Side-chain recognition between a nanobody and a nucleoside triphosphate pyrophosphatase

A glutamate projects from a helix of an alphaproteobacterial nucleoside triphosphate pyrophosphatase, and a designed nanobody meets it with both hydroxyl groups and an aromatic ring. This enzyme is the target for the ranked series of mutants that follows. The structures and the changes in binding all come from computation, and none has been measured at the bench.

Target sequence: MSFLDKQKKELVLSSSSKNRKLILEKTGVPFEVFTPDICEFPLEKEDPIHMTKRLSFEKGLLAKKKFKKKFIISADTAVFSRKKIINKTRDIAQATLNLKILSGRRHKVYTGITFFTNSGKYYQYVCKSIVKFKLLDDKDIENYINTNEWKDCAGSYSIQGFAESFVELLSGSYSNVVGLPMHKIYNLLKSNKLI

Starting nanobody, 120 residues: EVQLVESGGGVVQPGGSLRLSCAASGFSVSTNAMYWYRQAAGIERELIARIFSSGTIGYVDSVKGRFTISRDNSENTMYLQMNSLRAEDTGLYYCAKIVEDSSGSWYLIWGQGTLVTVSS

In silico complex, binder last:
Amino acid sequence: MSFLDKQKKELVLSSSSKNRKLILEKTGVPFEVFTPDICEFPLEKEDPIHMTKRLSFEKGLLAKKKFKKKFIISADTAVFSRKKIINKTRDIAQATLNLKILSGRRHKVYTGITFFTNSGKYYQYVCKSIVKFKLLDDKDIENYINTNEWKDCAGSYSIQGFAESFVELLSGSYSNVVGLPMHKIYNLLKSNKLI
Amino acid sequence: EVQLVESGGGVVQPGGSLRLSCAASGFSVSTNAMYWYRQAAGIERELIARIFSSGTIGYVDSVKGRFTISRDNSENTMYLQMNSLRAEDTGLYYCAKIVEDSSGSWYLIWGQGTLVTVSS
Repeated sequence: MSFLDKQKKELVLSSSSKNRKLILEKTGVPFEVFTPDICEFPLEKEDPIHMTKRLSFEKGLLAKKKFKKKFIISADTAVFSRKKIINKTRDIAQATLNLKILSGRRHKVYTGITFFTNSGKYYQYVCKSIVKFKLLDDKDIENYINTNEWKDCAGSYSIQGFAESFVELLSGSYSNVVGLPMHKIYNLLKSNKLI
Repeated sequence: EVQLVESGGGVVQPGGSLRLSCAASGFSVSTNAMYWYRQAAGIERELIARIFSSGTIGYVDSVKGRFTISRDNSENTMYLQMNSLRAEDTGLYYCAKIVEDSSGSWYLIWGQGTLVTVSS
């Protein structure tokens, strides 16, 4: 790999997520990071598929305004349980509530991807995984809250860390639960000759 | 039915003290996690103090060393002793608890709040 190849970046990741950056790095494709500043609240009664498509599009559109001739990947991840989106938080009591909601149940994790080509066309995909937590007692939750891993994570947990100890079942893509489904990303990069 | 009733708020000068009460019904304060929040005008409620089911207590930095949570099992009441009060402590104070309803849904409840005004 030449020094010139390292300086030419045809791909932009529009995300503030450290986890998404780490996942995309595994591809070896050079990319720039753009940090979008948008309101990430669900619309009233918005379902998670619509939410993840909308927010990933808004993040990608902001990057497209700055990087007009580059490929852009953006994503948004929603955790859904019992007819409710489980939003990220920095509030300990809200995170505790979120973990009690997830305890002993299956929940769905949706990641919406928006991909802008260098010609300005875009494509959207939604990936779904199912995760089941073991029953969490109060000590399990207290221990996890003290790790601080839950802050700003959808569902108030990060599967890459200590919370994997809570996972009894994962059906579908692991990297989708982390925040960027690698099987879909690889296909997009390959189809566009970035790999 | 789980209910929380805050009381003990009032007007106090900077450096003064107040003790807030959170009277609980429908559960035992001795074995349940509980939380204190405050809300200044135009700002979202913020967590300031908590006690876990284990009895472990935590405070945010801005109140640490000045505020103390305690519980009285015979009165089924949680307290917040507030010392060395500052103007920025002015706000509506709520206690809160996480509950599970009969359908298995989890949510936070709180009372009506009690107003604390710190003014010179």

Numbering runs sequentially along each chain and follows no antibody convention. The glutamate is target E142. In the binder's CDR2, S54 and T56 hydrogen-bond to it, F52 rests against it, and S53 bonds to nearby target D138. Binder Y35, Y37, L47 and R50 cover target D91 to A93. In CDR3, I98 and W106 lie along the target helix bearing T96, L97, K100 and I101, while S103 and G104 make backbone hydrogen bonds to target R82. Each mutant is compared with the baseline, the best design up to that point.

Carrying I98Y, the binder is predicted to bind worse than the baseline. The CDR3 isoleucine fits against target T96, L97 and K100, whereas the tyrosine mutant cannot be placed reliably. A long, rigid phenol may be too large for this spot on the helix.

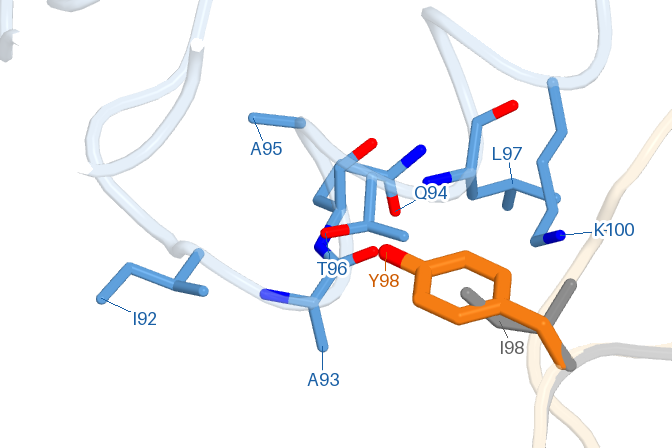
I98Y overlaid on the earlier pose, with the old side chain gray, the new one orange and target residues, including T96, L97 and K100, blue. The close-ups each come from a single predicted structure, whose polar contacts are dashed; the text counts only contacts that most of the models share.

The next mutant carries W106I, which is predicted to underperform the baseline. The tryptophan covers target L97, K100 and I101 and hydrogen-bonds to the backbone of K100. With isoleucine, no convincing complex emerges. It is hydrophobic but lacks the indole's breadth and its NH donor, suggesting that nonpolar character alone is insufficient.

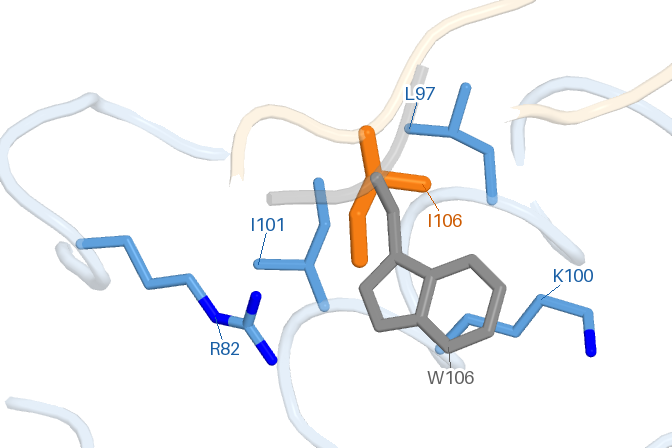
W106I beside target R82, L97, K100 and I101.

If the binder takes W106R instead, it is expected to bind less strongly. The indole's contacts give way to an uncertain binding arrangement. Arginine can donate hydrogen bonds, but its charge probably sits poorly between nonpolar target L97 and I101 and the positive K100.

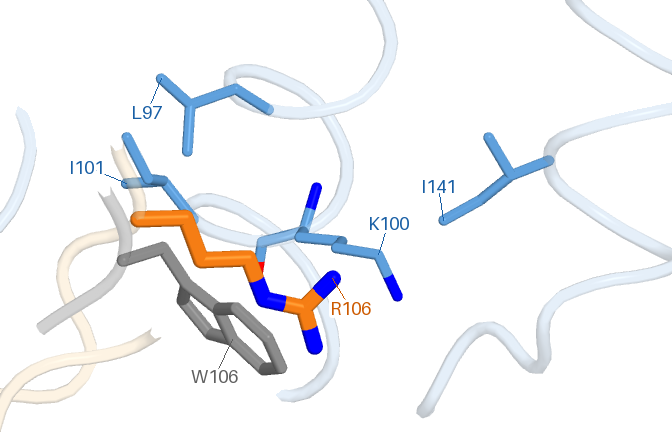
W106R overlaid on the earlier pose, near target L97, K100 and I101.

With W106Q, computed binding is worse than the baseline's. Glutamine offers an NH donor without a charge, yet the mutant has no dependable placement. A small polar amide presumably cannot replace the broad ring over target L97 and I101.

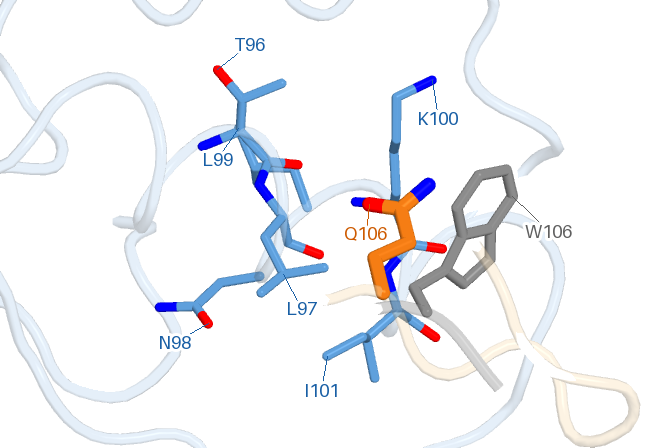
W106Q overlaid on the earlier pose, along target T96 to I101.

The CDR2 substitution T56Y falls short of the baseline in predicted binding. Threonine's hydroxyl bonds to target E142, and how the tyrosine mutant docks is unclear. Tyrosine holds its hydroxyl much farther from the backbone, so it may overshoot the carboxylate.

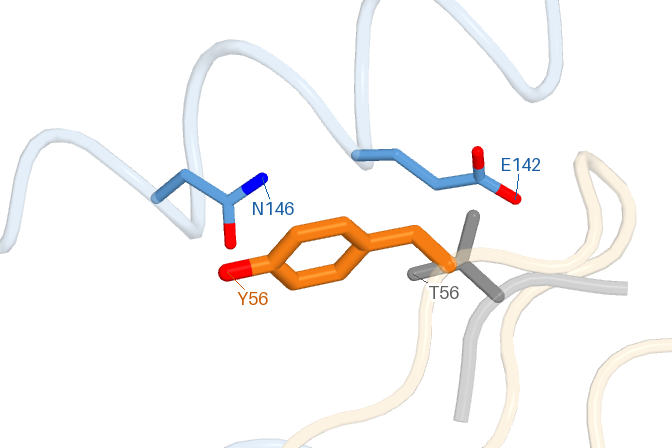
T56Y beside target E142 and N146.

If S105W is made in CDR3, the binder is expected to hold the target less strongly. The serine only grazes target R82, so there is little direct contact to lose, yet the tryptophan mutant finds no well-defined fit. Its bulk may crowd the target loop or reshape CDR3.

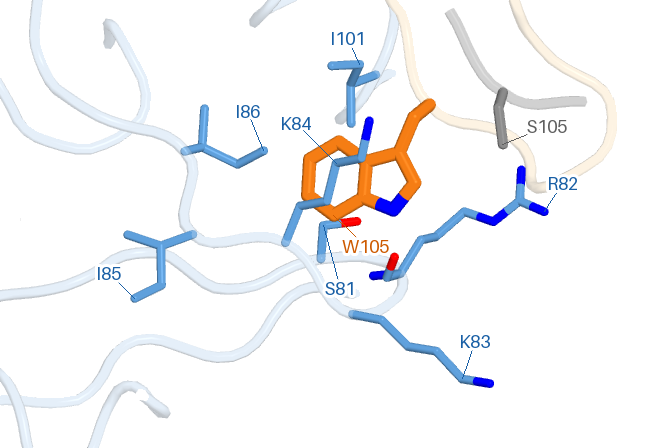
S105W overlaid on the earlier pose, near target S81 to I86.

Carrying S105D, the binder is predicted to bind better than the baseline. Serine's glancing contact with target R82 becomes a salt bridge. A compact carboxylate complements the arginine's charge, which plausibly explains why aspartate helps where tryptophan does not. S105D joins the baseline.

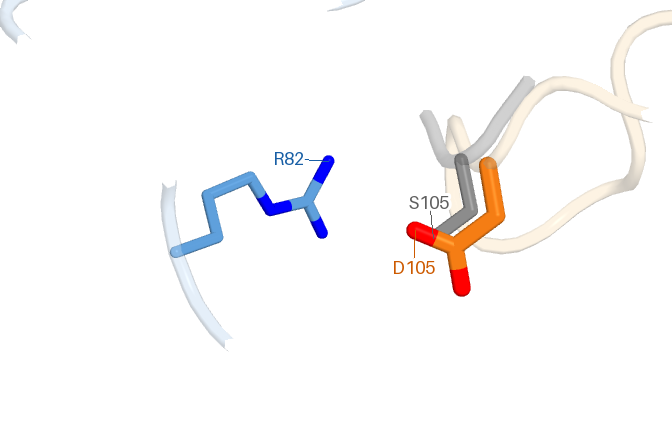
S105D beside target R82.

On this background comes W106N, which is predicted to underperform the baseline by a wide margin. The baseline tryptophan still lies against target L97, K100 and I101, although its hydrogen bond is no longer evident. The asparagine mutant cannot be positioned with confidence, and its short amide would probably leave that surface uncovered.

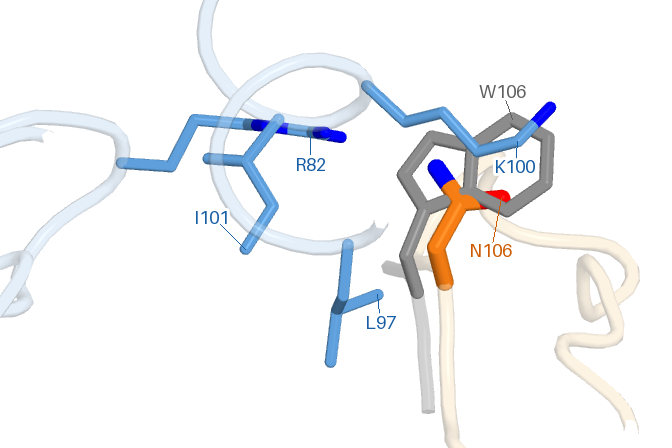
W106N with target R82, L97, K100 and I101.

If F52Y is introduced in CDR2, the binder is expected to bind less strongly. In this baseline the phenylalanine touches target I92, E142 and I145, while tyrosine retains only E142. The added hydroxyl may be unwelcome beside the isoleucines and shift the ring away from them.

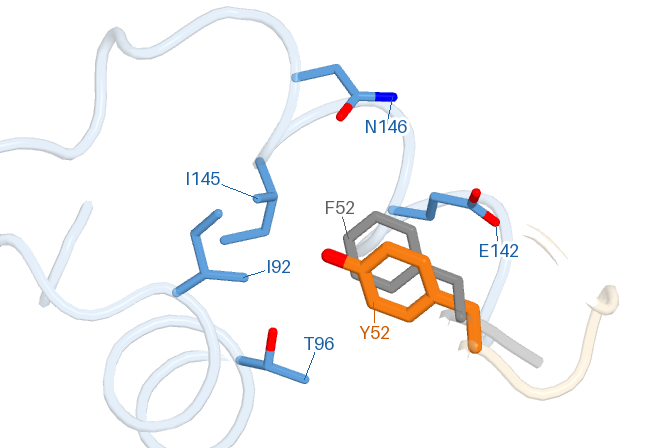
F52Y among target I92, E142 and I145.

With W106Y, predicted binding is far worse than the baseline's. Tryptophan's fit over target L97, K100 and I101 is replaced by no trustworthy arrangement. Since even an aromatic replacement fares poorly, the indole's particular size and shape appear to matter.

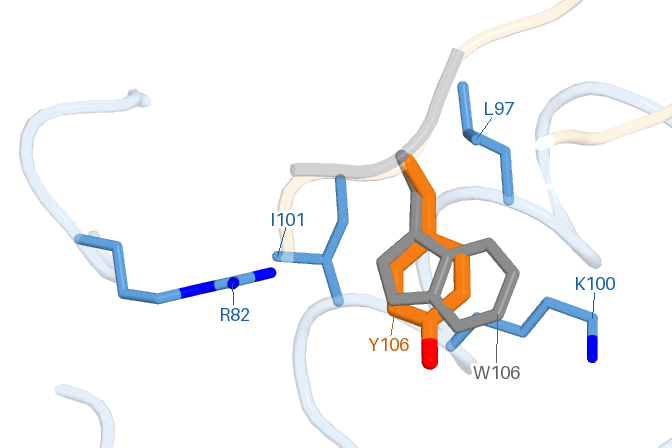
W106Y near target R82, L97, K100 and I101.

The framework substitution R50V outperforms the baseline in modelled binding. Arginine and valine both lean on target I92, so the contacts alone do not explain the gain. A small, uncharged hydrocarbon may simply be a better neighbor for isoleucine. R50V is kept alongside S105D.

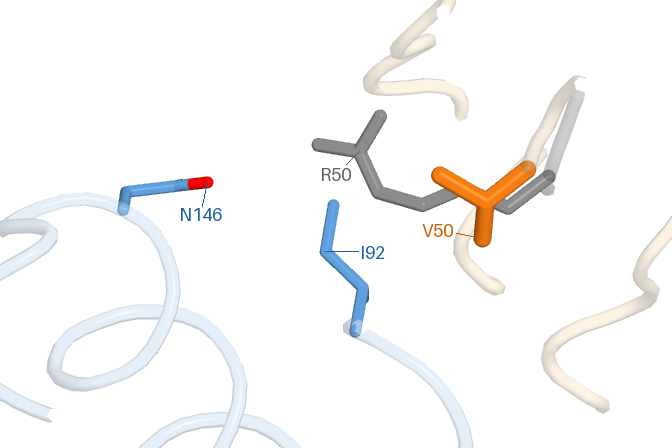
R50V beside target I92 and N146.

If the binder receives E100R in CDR3, it is expected to bind more strongly. The glutamate has no consistent partner on the target. The arginine lies near target R105, a charge of the same sign, and binder G104 loses its backbone hydrogen bond to target R82. Both changes look unfavorable, leaving the improvement unexplained. E100R enters the baseline.

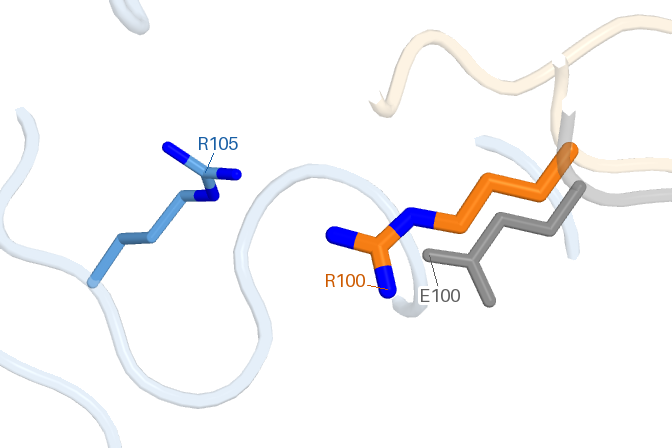
E100R near target R105.

Carrying S54Y, the binder is predicted to bind worse than the baseline. The CDR2 serine hydrogen-bonds to target E142, whereas tyrosine rests against target K139 instead. The new contact apparently does not repay the loss of a short hydroxyl aimed at the glutamate.

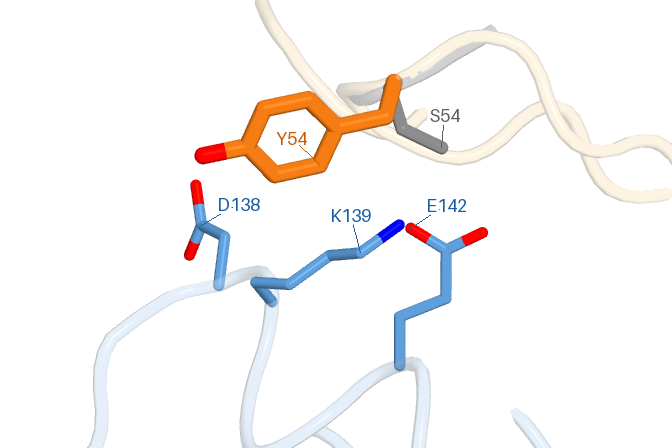
S54Y with target D138, K139 and E142.

Another mutant carries F52Y, now in the presence of V50 and R100, and is predicted to underperform the baseline. Phenylalanine contacts target E142 and I145, and tyrosine again keeps only E142. The loss of I145 in both backgrounds supports the inference that this ring needs a nonpolar tip.

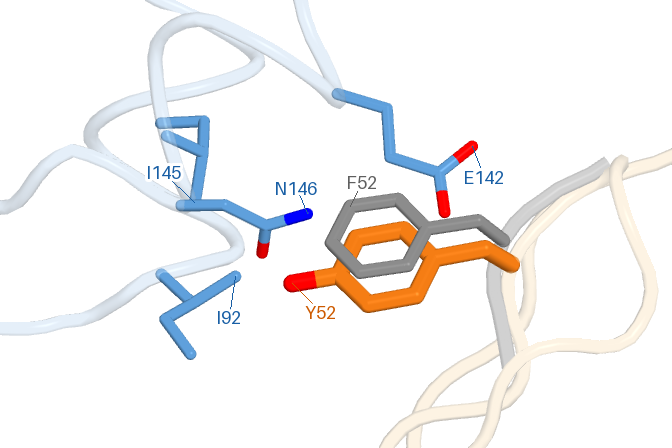
F52Y beside target I92, E142, I145 and N146.

If R100N is made in CDR3, the binder is expected to bind far less strongly. Asparagine removes the positive charge near target R105, which might seem a relief, but the mutant has no reliable bound geometry. Arginine thus ranks above both glutamate and asparagine here, for reasons the contacts do not reveal.

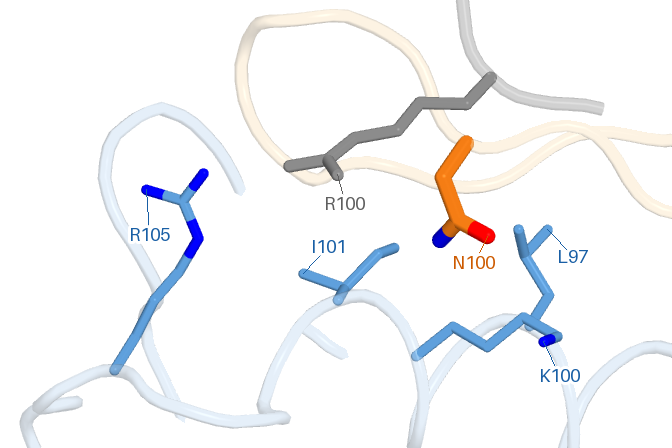
R100N overlaid on the earlier pose, near target L97, K100, I101 and R105.

The best design of the series combines R50V, E100R and S105D. It is predicted to bind far better than the starting nanobody, and its modelled interface carries moderate confidence.

Final sequence: EVQLVESGGGVVQPGGSLRLSCAASGFSVSTNAMYWYRQAAGIERELIAVIFSSGTIGYVDSVKGRFTISRDNSENTMYLQMNSLRAEDTGLYYCAKIVRDSSGDWYLIWGQGTLVTVSS

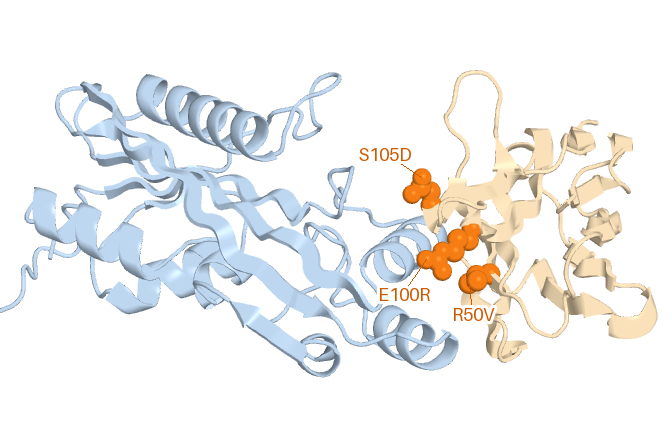
The whole final complex, with the target pale blue, the binder pale orange and the side chains changed by R50V, E100R and S105D as orange spheres.

The predictions favor a binder that covers the target helix from T96 to I101 with closely fitted nonpolar side chains. Tryptophan at binder position 106 outranks every aliphatic, charged, amide and aromatic replacement tried, and isoleucine at 98 is preferred to tyrosine. Around target E142, they favor short hydroxyl side chains at binder 54 and 56, with phenylalanine at 52 reaching target I145. Binder Y35, Y37, L47 and S53 keep their target partners in the final model, though no substitution tests them.

Elsewhere on the binder, the predictions prefer valine at 50, aspartate at 105 and arginine at 100, with less certain explanations. Neither the valine's contact with target I92 nor the aspartate's salt bridge to target R82 is among the main contacts of the final model, and the arginine has no evident favorable partner. The changes to avoid are replacing W106, putting tyrosine at 52, 54, 56 or 98, adding tryptophan's bulk at 105, and exchanging R100 for asparagine merely because a like charge lies nearby.